User: What surface of the target does this binder cover, and what are the starting sequences?

Reply: It covers a patch made mostly of loops, with a few helical residues, on a type I restriction-modification DNA specificity domain-containing protein from Bacillota. The binder is a nanobody that reaches it through its three variable loops, CDR1, CDR2 and CDR3.

Target: MSKLDDLIKEFCTNGVEYLKVKDIYTRLKGTSITAGKMKEIETKNGEIRIFAGGKTVINAKEDDIPNANITRVPAVLVQSRGVIDVIYFESPFTFKNEMWAYTHEKTTTVKYLYYVLKF

Starting nanobody: QVQLQESGGGLVQAGGSLRLSCAASERLSSFWIMGWFRQAPGREREFLAQITGSGDYTYYAESVKDRTTISRDNAKNTVYLEMNNLNADDTGIYFCAAVRSNGQYRRDDFDYWGQGTQVTVSS

Here is the predicted structure of the unmutated complex.
């Protein structure tokens, strides 16, 4: 069991609701990338948003991101370092493996997860 | 085997509009994403638009978003592309594509592709 599972349980105060989240939503894969590499590839005209812990966010060109797992559907991202935060995002993105992200086939269901976890 | 078949291409006058159809061999909801691409002669294939299998999310390339609409008809298992105010730069082969897995994919990694339909914009 990972720290990720512990954080989901922390956001869900009811064990039944926690199990439903894991059963209903699709967990997305992050990208293995260093802070140094992110600094190297950052560009204003990058089409891919990259989220890292600690509220670090950059843009980069897709071809510059090594072995990227790019998400192109709405998703909820959960930060696990420092201040816990929940982000809803709809444009193409990836994230460092220290974060978690979830999606669903229906956008309203993704927004529901955001609401449940944020408030 | 999944098959995607585009139709509606042909010759269009500059300033005109196109409406392309993509008929799928199975229910649209079996795909996570369906989308449209195009390829002009001598250029790389260009993403235009995508729609979720549920139909509740659309995303457009910045270069065409102001004049393009992607839509679907579940009863006909068909996805549509409408584009207005055409010009010569819109000439090319238009492809329908689909992704069955989750919403994580690289730009050119759609699982299924149609054969394409030619659109030619004349002055």
């Amino acid at each position: 069991m990972s720290k990720l599972d512990d954080l989901i349980k922390e956001f869900c105060t009811n064990g039944v609701e926690y199990l439903k989240v894991k059963d209903i939503y699709t967990r997305l894969k992050g990208t293995s990338i260093t802070a140094g590499k992110m600094k190297e590839i950052e560009t204003k005209n990058g089409e891919i948003r990259i989220f890292a812990g600690g509220k670090t966010v950059i843009n980069a060109k897709e071809d510059d991101i090594p072995n990227a797992n790019i998400t192109r559907v709405p998703a909820v991202l959960v930060q696990s370092r420092g201040v816990i935060d929940v982000i809803y995002f709809e444009s193409p993105f990836t994230f460092k493996n220290e974060m978690w992200a979830y999606t669903h086939e229906k956008t309203t269901t993704v927004k529901y997860l955001y609401y449940v976890l944020k408030f | 085997q999944v098959q995607l078949q585009e139709s509606g291409g042909g010759l269009v006058q500059a300033g005109g509009s196109l409406r392309l159809s993509c008929a799928a061999s199975e229910r649209l909801s079996s795909f996570w994403i369906m989308g449209w691409f195009r390829q002009a002669p001598g250029r790389e294939r260009e993403f235009l638009a995508q729609i979720t299998g549920s139909g509740d999310y659309t995303y457009y390339a910045e270069s065409v978003k102001d004049r393009t609409t992607i839509s679907r008809d579940n009863a006909k298992n068909t996805v549509y592309l409408e584009m207005n105010n055409l010009n010569a730069d819109d000439t090319g082969i238009y492809f329908c594509a689909a992704v069955r897995s989750n919403g994580q994919y690289r730009r050119d990694d759609f699982d299924y592709w149609g054969q394409g339909t030619q659109v030619t914009v004349s002055s």

Numbering runs sequentially along each chain, not by an antibody scheme, and substitutions always refer to the binder. All structures and binding effects here come from computation, not experiment.

User: The first trial is S54N+D56S, both in CDR2. What happens?

Reply: The variant is predicted to bind worse than the start. Asn54 preserves the hydrogen bond to the backbone of target Glu105. Ser56 bonds to the target backbone at Glu105 and Thr107, but lacks the aspartate's packing against Lys106 and Thr107 and its bond to the Thr107 side chain. That loss may be the cost, though neither substitution is tested alone.

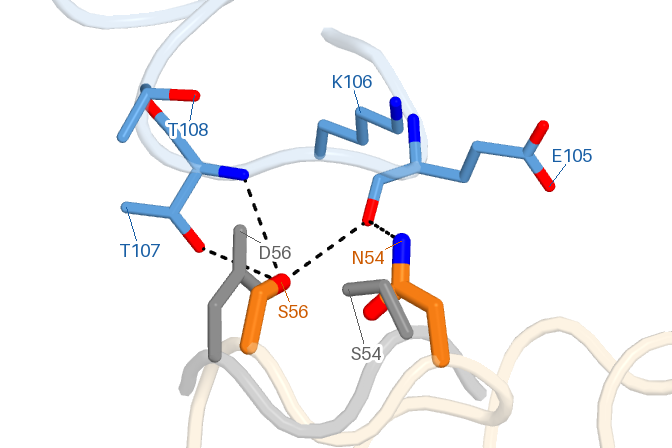
S54N+D56S near target Glu105, Lys106 and Thr107, with old side chains gray, new ones orange and target residues blue. The close-ups each come from a single predicted structure, whose polar contacts are dashed; the text goes by what most predictions agree on, which may be fewer bonds.

User: What about W32Y in CDR1?

Reply: It ranks about the same, so the start remains the current lead. Tryptophan lies against target His104 and Glu105, tyrosine against Val73 and Glu105. Either aromatic ring seems to serve.

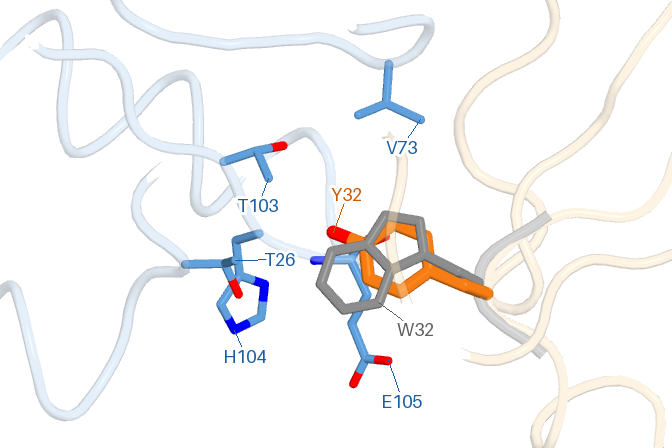
W32Y with target Val73, His104 and Glu105.

User: And R107K in CDR3?

Reply: The modelled interaction is essentially unchanged, and the substitution is not kept. Lysine loses the arginine's salt bridges to target Glu47 and Glu62, but rests against Glu62 and retains the backbone hydrogen bond to it. Those bridges apparently add little.

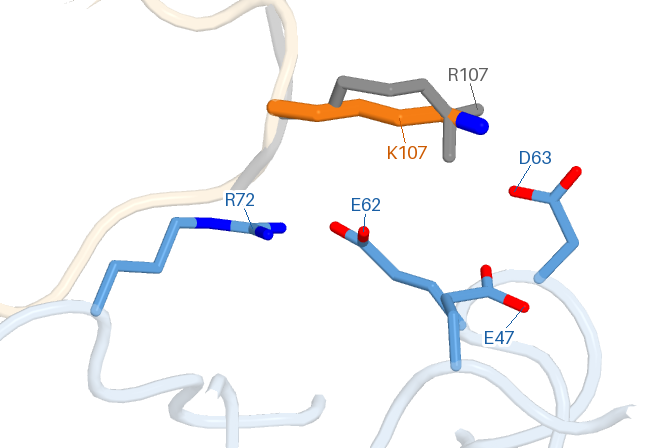
R107K with target Glu47 and Glu62.

User: How does S30R in CDR1 fare?

Reply: It is expected to enhance affinity and becomes the current lead. Serine has no lasting contact, whereas the longer arginine reaches target Glu105, plausibly helped by their opposite charges. Nearby, binder Trp32 leaves Glu105, and Tyr57 takes over from Ile33 against target Val73.

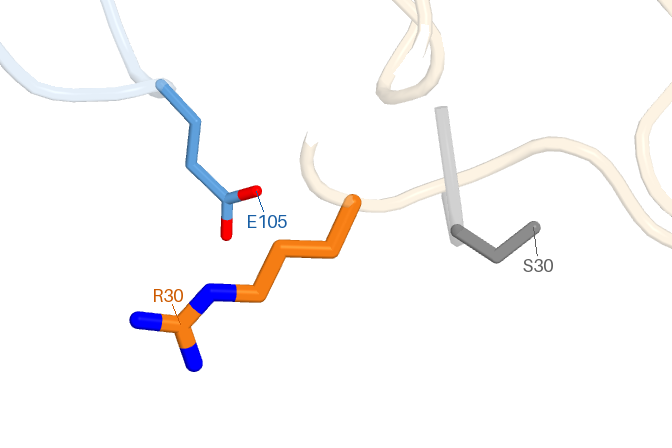
S30R with target Glu105.

User: What does R106N in CDR3 do?

Reply: This variant ranks worse than the current lead. Arginine donates a hydrogen bond to the backbone of target Ala68, while asparagine only grazes Glu62, Ala68 and Arg72. It is probably too short to bond there.

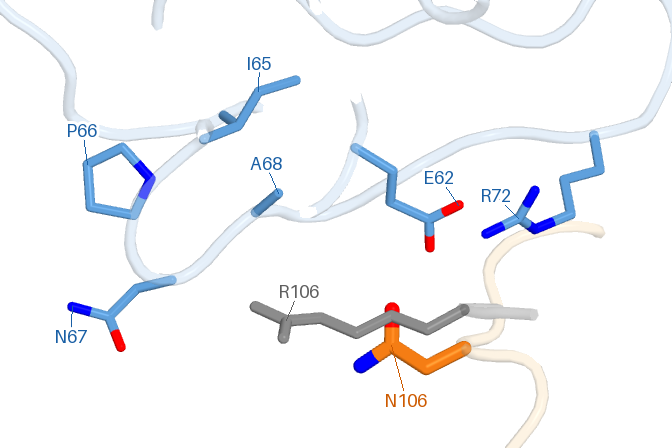
R106N with target Glu62, Ala68 and Arg72.

User: And its neighbor, with Y105D?

Reply: The modelled interaction gets far weaker. Binder Tyr105 lies against target Arg72, and its main chain bonds to Ile70 and Arg72. With aspartate, the binder cannot be reliably placed. An acid might seem a natural partner for arginine, but the broad ring appears to matter more, perhaps by steadying those backbone bonds.

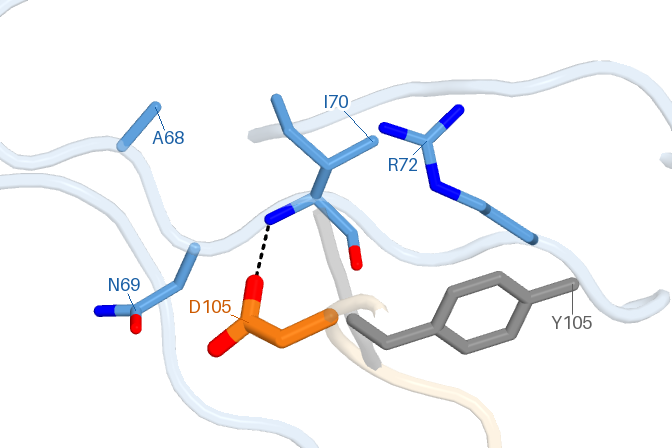
Y105D with target Ile70 and Arg72.

User: What comes of R30N+D56N+Y59H, across CDR1 and CDR2?

Reply: It is expected to be a much weaker binder. In the current lead, Arg30 meets target Glu105, Asp56 touches Lys106 and bonds to Thr107, and Tyr59 covers Pro92. The variant removes both charges and shrinks the ring. Its placement is uncertain, and no single substitution can be blamed.

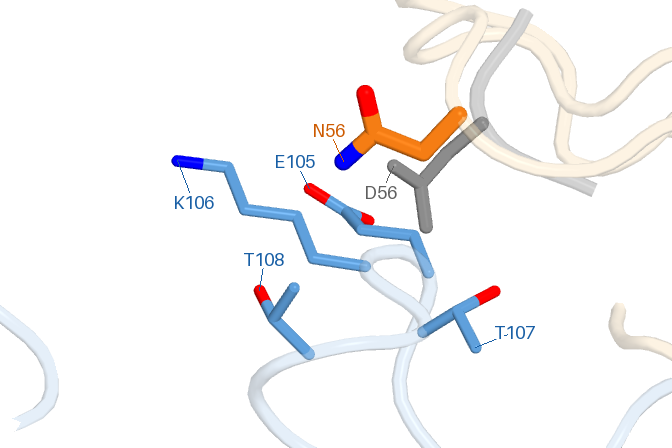
D56N with target Glu105, Lys106 and Thr107.

User: How about I33L in CDR1?

Reply: It is predicted to bind worse. Leucine sits more fully against target Val73 than isoleucine does, and binder Trp32 gains contacts, but Tyr57 loses Val73 and Asn102 loses target Thr26. The different branching may disturb neighboring side chains, though the contacts give no clear explanation.

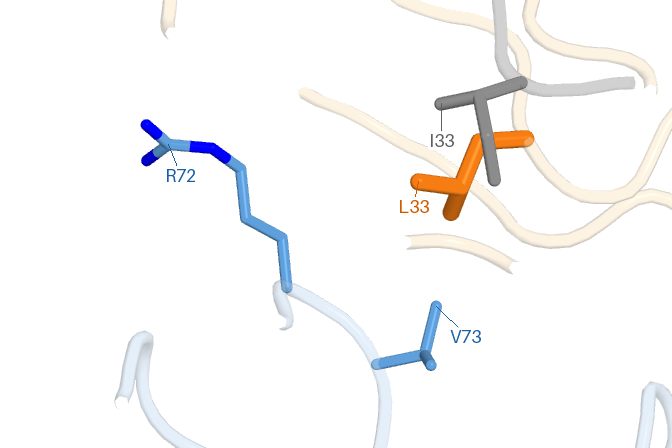
I33L with target Arg72 and Val73.

User: What does Y57F in CDR2 do?

Reply: It ranks better and becomes the current lead. Phenylalanine keeps the ring against target Val73, Pro74 and Glu90 but gives up the hydroxyl's bond to the Glu90 backbone. Binder Ser54 also loses its bond to target Glu105. This largely nonpolar spot may favor a plain ring, since a hydroxyl must shed water to enter it.

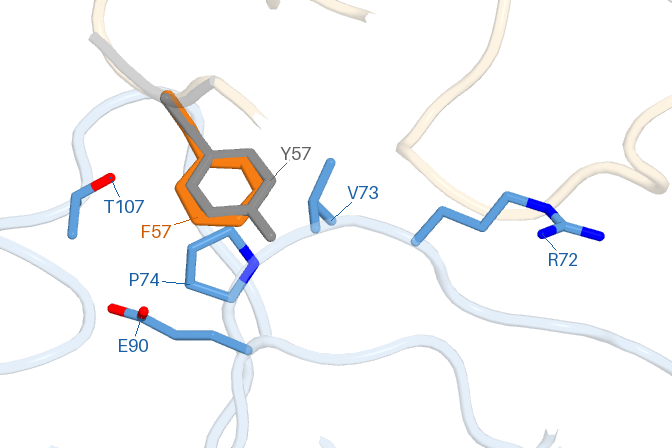
Y57F with target Val73, Pro74 and Glu90.

User: And R107H+F110L in CDR3?

Reply: The modelled interaction gets stronger, and both substitutions are carried forward. His107 keeps the backbone bond to target Glu62, adds packing against Glu62 and Arg72, and hydrogen-bonds to Arg72. A mostly neutral ring may suit that positive neighbor better than arginine does. Position 110 has no stable contact either way, but an indirect contribution cannot be excluded.

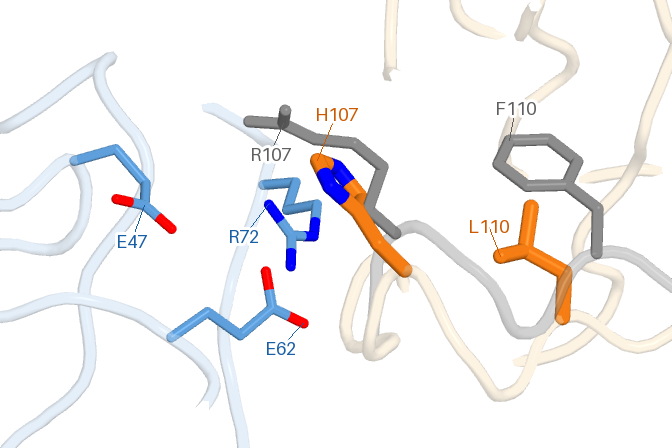
R107H+F110L with target Glu47, Glu62 and Arg72.

User: What happens with F57L?

Reply: It is expected to reduce affinity sharply. Leucine still touches target Pro74 and Glu90, as phenylalanine does, while binder Tyr59 loses target Ser91. Such modest changes hardly explain the drop. A flat aromatic face may fit against the proline better than a branched chain.

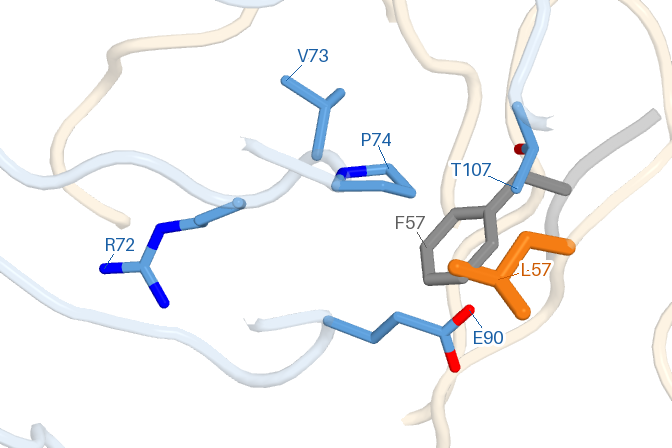
F57L with target Val73, Pro74 and Glu90.

User: How does F31N+S54T+N102I fare, with a substitution in each loop?

Reply: It is predicted to bind better and becomes the current lead. Position 31 stays out of steady contact, 54 still only brushes target Glu105, and 102 still skims Thr26 and Val73. Elsewhere, binder Arg30 forms a salt bridge with target Glu105, Asp56 regains Lys106 and Phe57 regains Val73, while Trp32 and Ile33 lose contacts. The benefit looks indirect and cannot be assigned to one substitution.

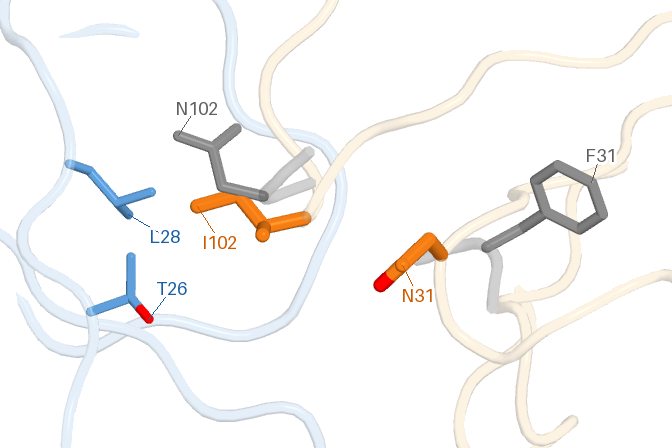
F31N and N102I with target Thr26 and Leu28.

User: What about D56L+D108N?

Reply: The pair ranks worse. Asn108 replaces an acid close to target Glu62 and Asp63 and bonds to Asp63, which looks helpful. However, Leu56 keeps only the contact with target Lys106 and cannot bond to Thr107, and binder Arg106 loses its hold on target Glu62 and Ile65. These losses may outweigh any relief of repulsion.

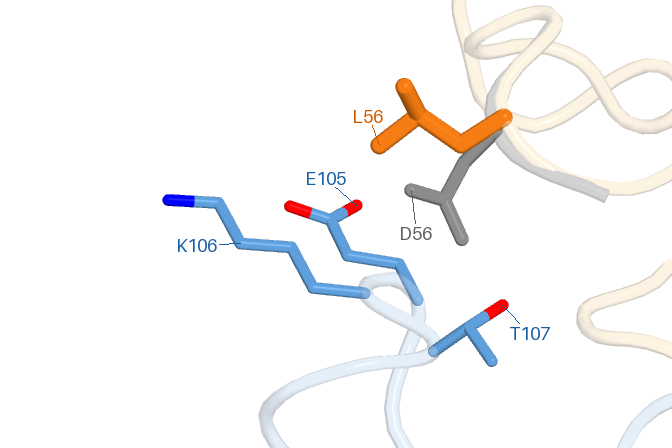
D56L with target Lys106 and Thr107.

User: And F57D+G103N+Y105N?

Reply: The variant is predicted to bind far worse, and no dependable arrangement of the complex emerges. It removes the rings that meet target Pro74 and Arg72, and adds a side chain at binder Gly103, whose backbone pairs with that of Arg72. Any of these could contribute.

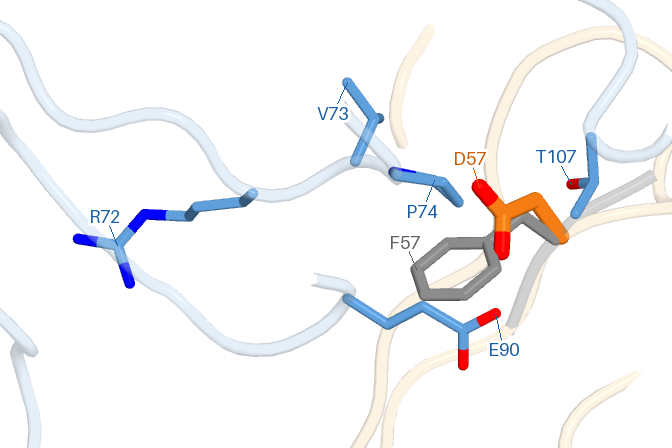
F57D, with the variant laid onto the earlier design's pose, beside target Val73, Pro74 and Glu90.

User: What does I33S+F57N do?

Reply: It is expected to be a far weaker binder, with no trustworthy position on the target. Binder Ile33 lightly touches target Val73, and Phe57 covers Val73, Pro74 and Glu90. Small polar replacements probably leave that nonpolar surface poorly covered, consistent with the leucine result at 57.

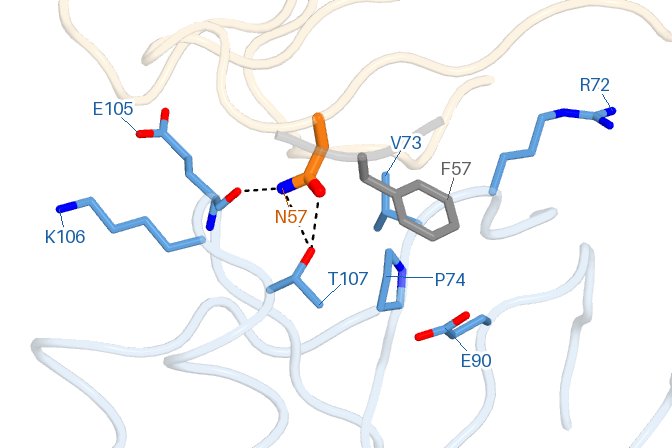
F57N with target Val73, Pro74 and Glu90.

User: How about Q50W+F57Y+Y105W?

Reply: The modelled interaction gets much weaker. Trp50 loses the glutamine's hydrogen bond to the backbone of target Arg72. Tyr57 restores the bond to Glu90 but leaves Val73, and tyrosine has already ranked below phenylalanine here. Trp105 preserves the tyrosine's contacts, yet its neighbors Gln104 and Arg106 lose contacts with target Lys29 and Glu62, respectively. The added bulk may be awkward, but the effects cannot be separated.

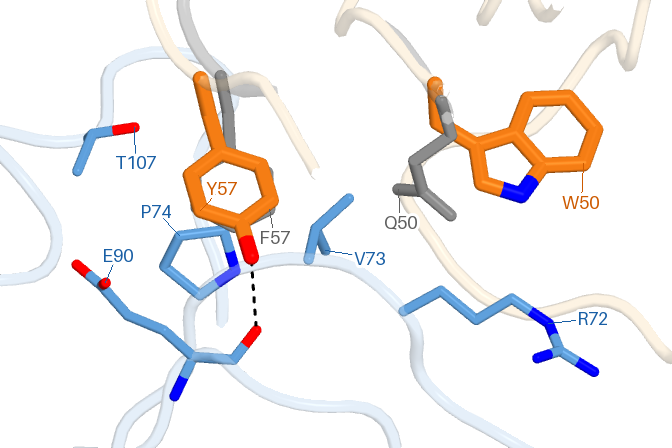
Q50W and F57Y with target Arg72, Val73, Pro74 and Glu90.

User: And Q104E+R106F in CDR3?

Reply: It ranks far worse, and its binding mode is unresolved. In the current lead, Gln104 nestles against target Leu28, Lys29 and Asn69, bonding to the Lys29 backbone and to Thr71. Arg106 bonds to the target backbone at Glu62, Ile65, Pro66 and Ala68. Neither glutamate nor phenylalanine normally donates side-chain hydrogen bonds, which may explain the result.

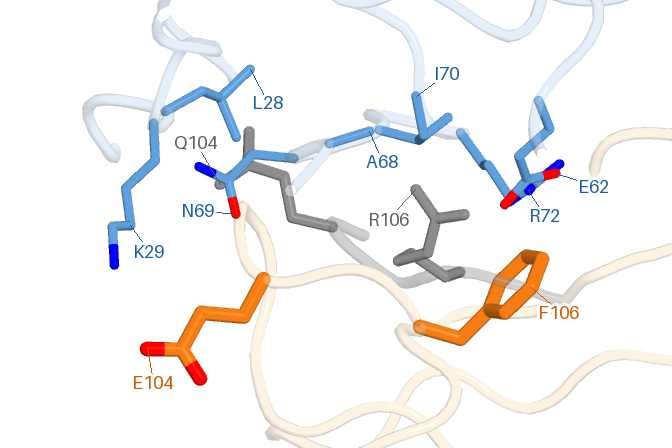
Q104E+R106F with target Leu28, Lys29, Glu62 and Ala68.

User: Which design is best overall?

Reply: The one carrying S30R+F31N+S54T+Y57F+N102I+R107H+F110L. It is predicted to bind far better than the start, with a confidently modelled interface.

Final nanobody: QVQLQESGGGLVQAGGSLRLSCAASERLSRNWIMGWFRQAPGREREFLAQITGTGDFTYYAESVKDRTTISRDNAKNTVYLEMNNLNADDTGIYFCAAVRSIGQYRHDDLDYWGQGTQVTVSS

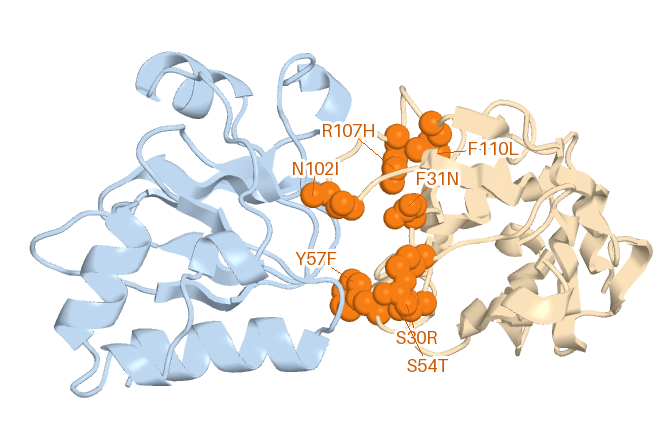
The whole final complex, with the target pale blue, the binder pale orange and side chains that differ from the start as orange spheres.

User: So what does this target want from a binder?

Reply: The predictions favor a CDR3 that follows the target loop around Ile70 and Arg72. In the binder, that means backbone pairing from Gly103 and Tyr105, a ring at 105 against target Arg72, and a long hydrogen-bond donor, arginine, at 106. Gln104 and His107 supply further hydrogen bonds, although neither is tested alone.

In CDR2, they favor phenylalanine at 57 over target Val73 and Pro74. The best design also keeps Gln50 bonded to the target's Arg72 backbone, Asp56 bonded to Thr107, and Tyr59 over Pro92, with support only from combined substitutions. In CDR1, arginine at 30 is favored opposite target Glu105, while 32 accepts tryptophan or tyrosine.

The predictions argue against losing the rings at binder positions 57 and 105, shortening Arg106, placing leucine at 33 or, less certainly, replacing Asp56. Additional hydrogen bonds or opposite charges do not guarantee a better predicted interaction, because shape seems to count at least as much on this surface.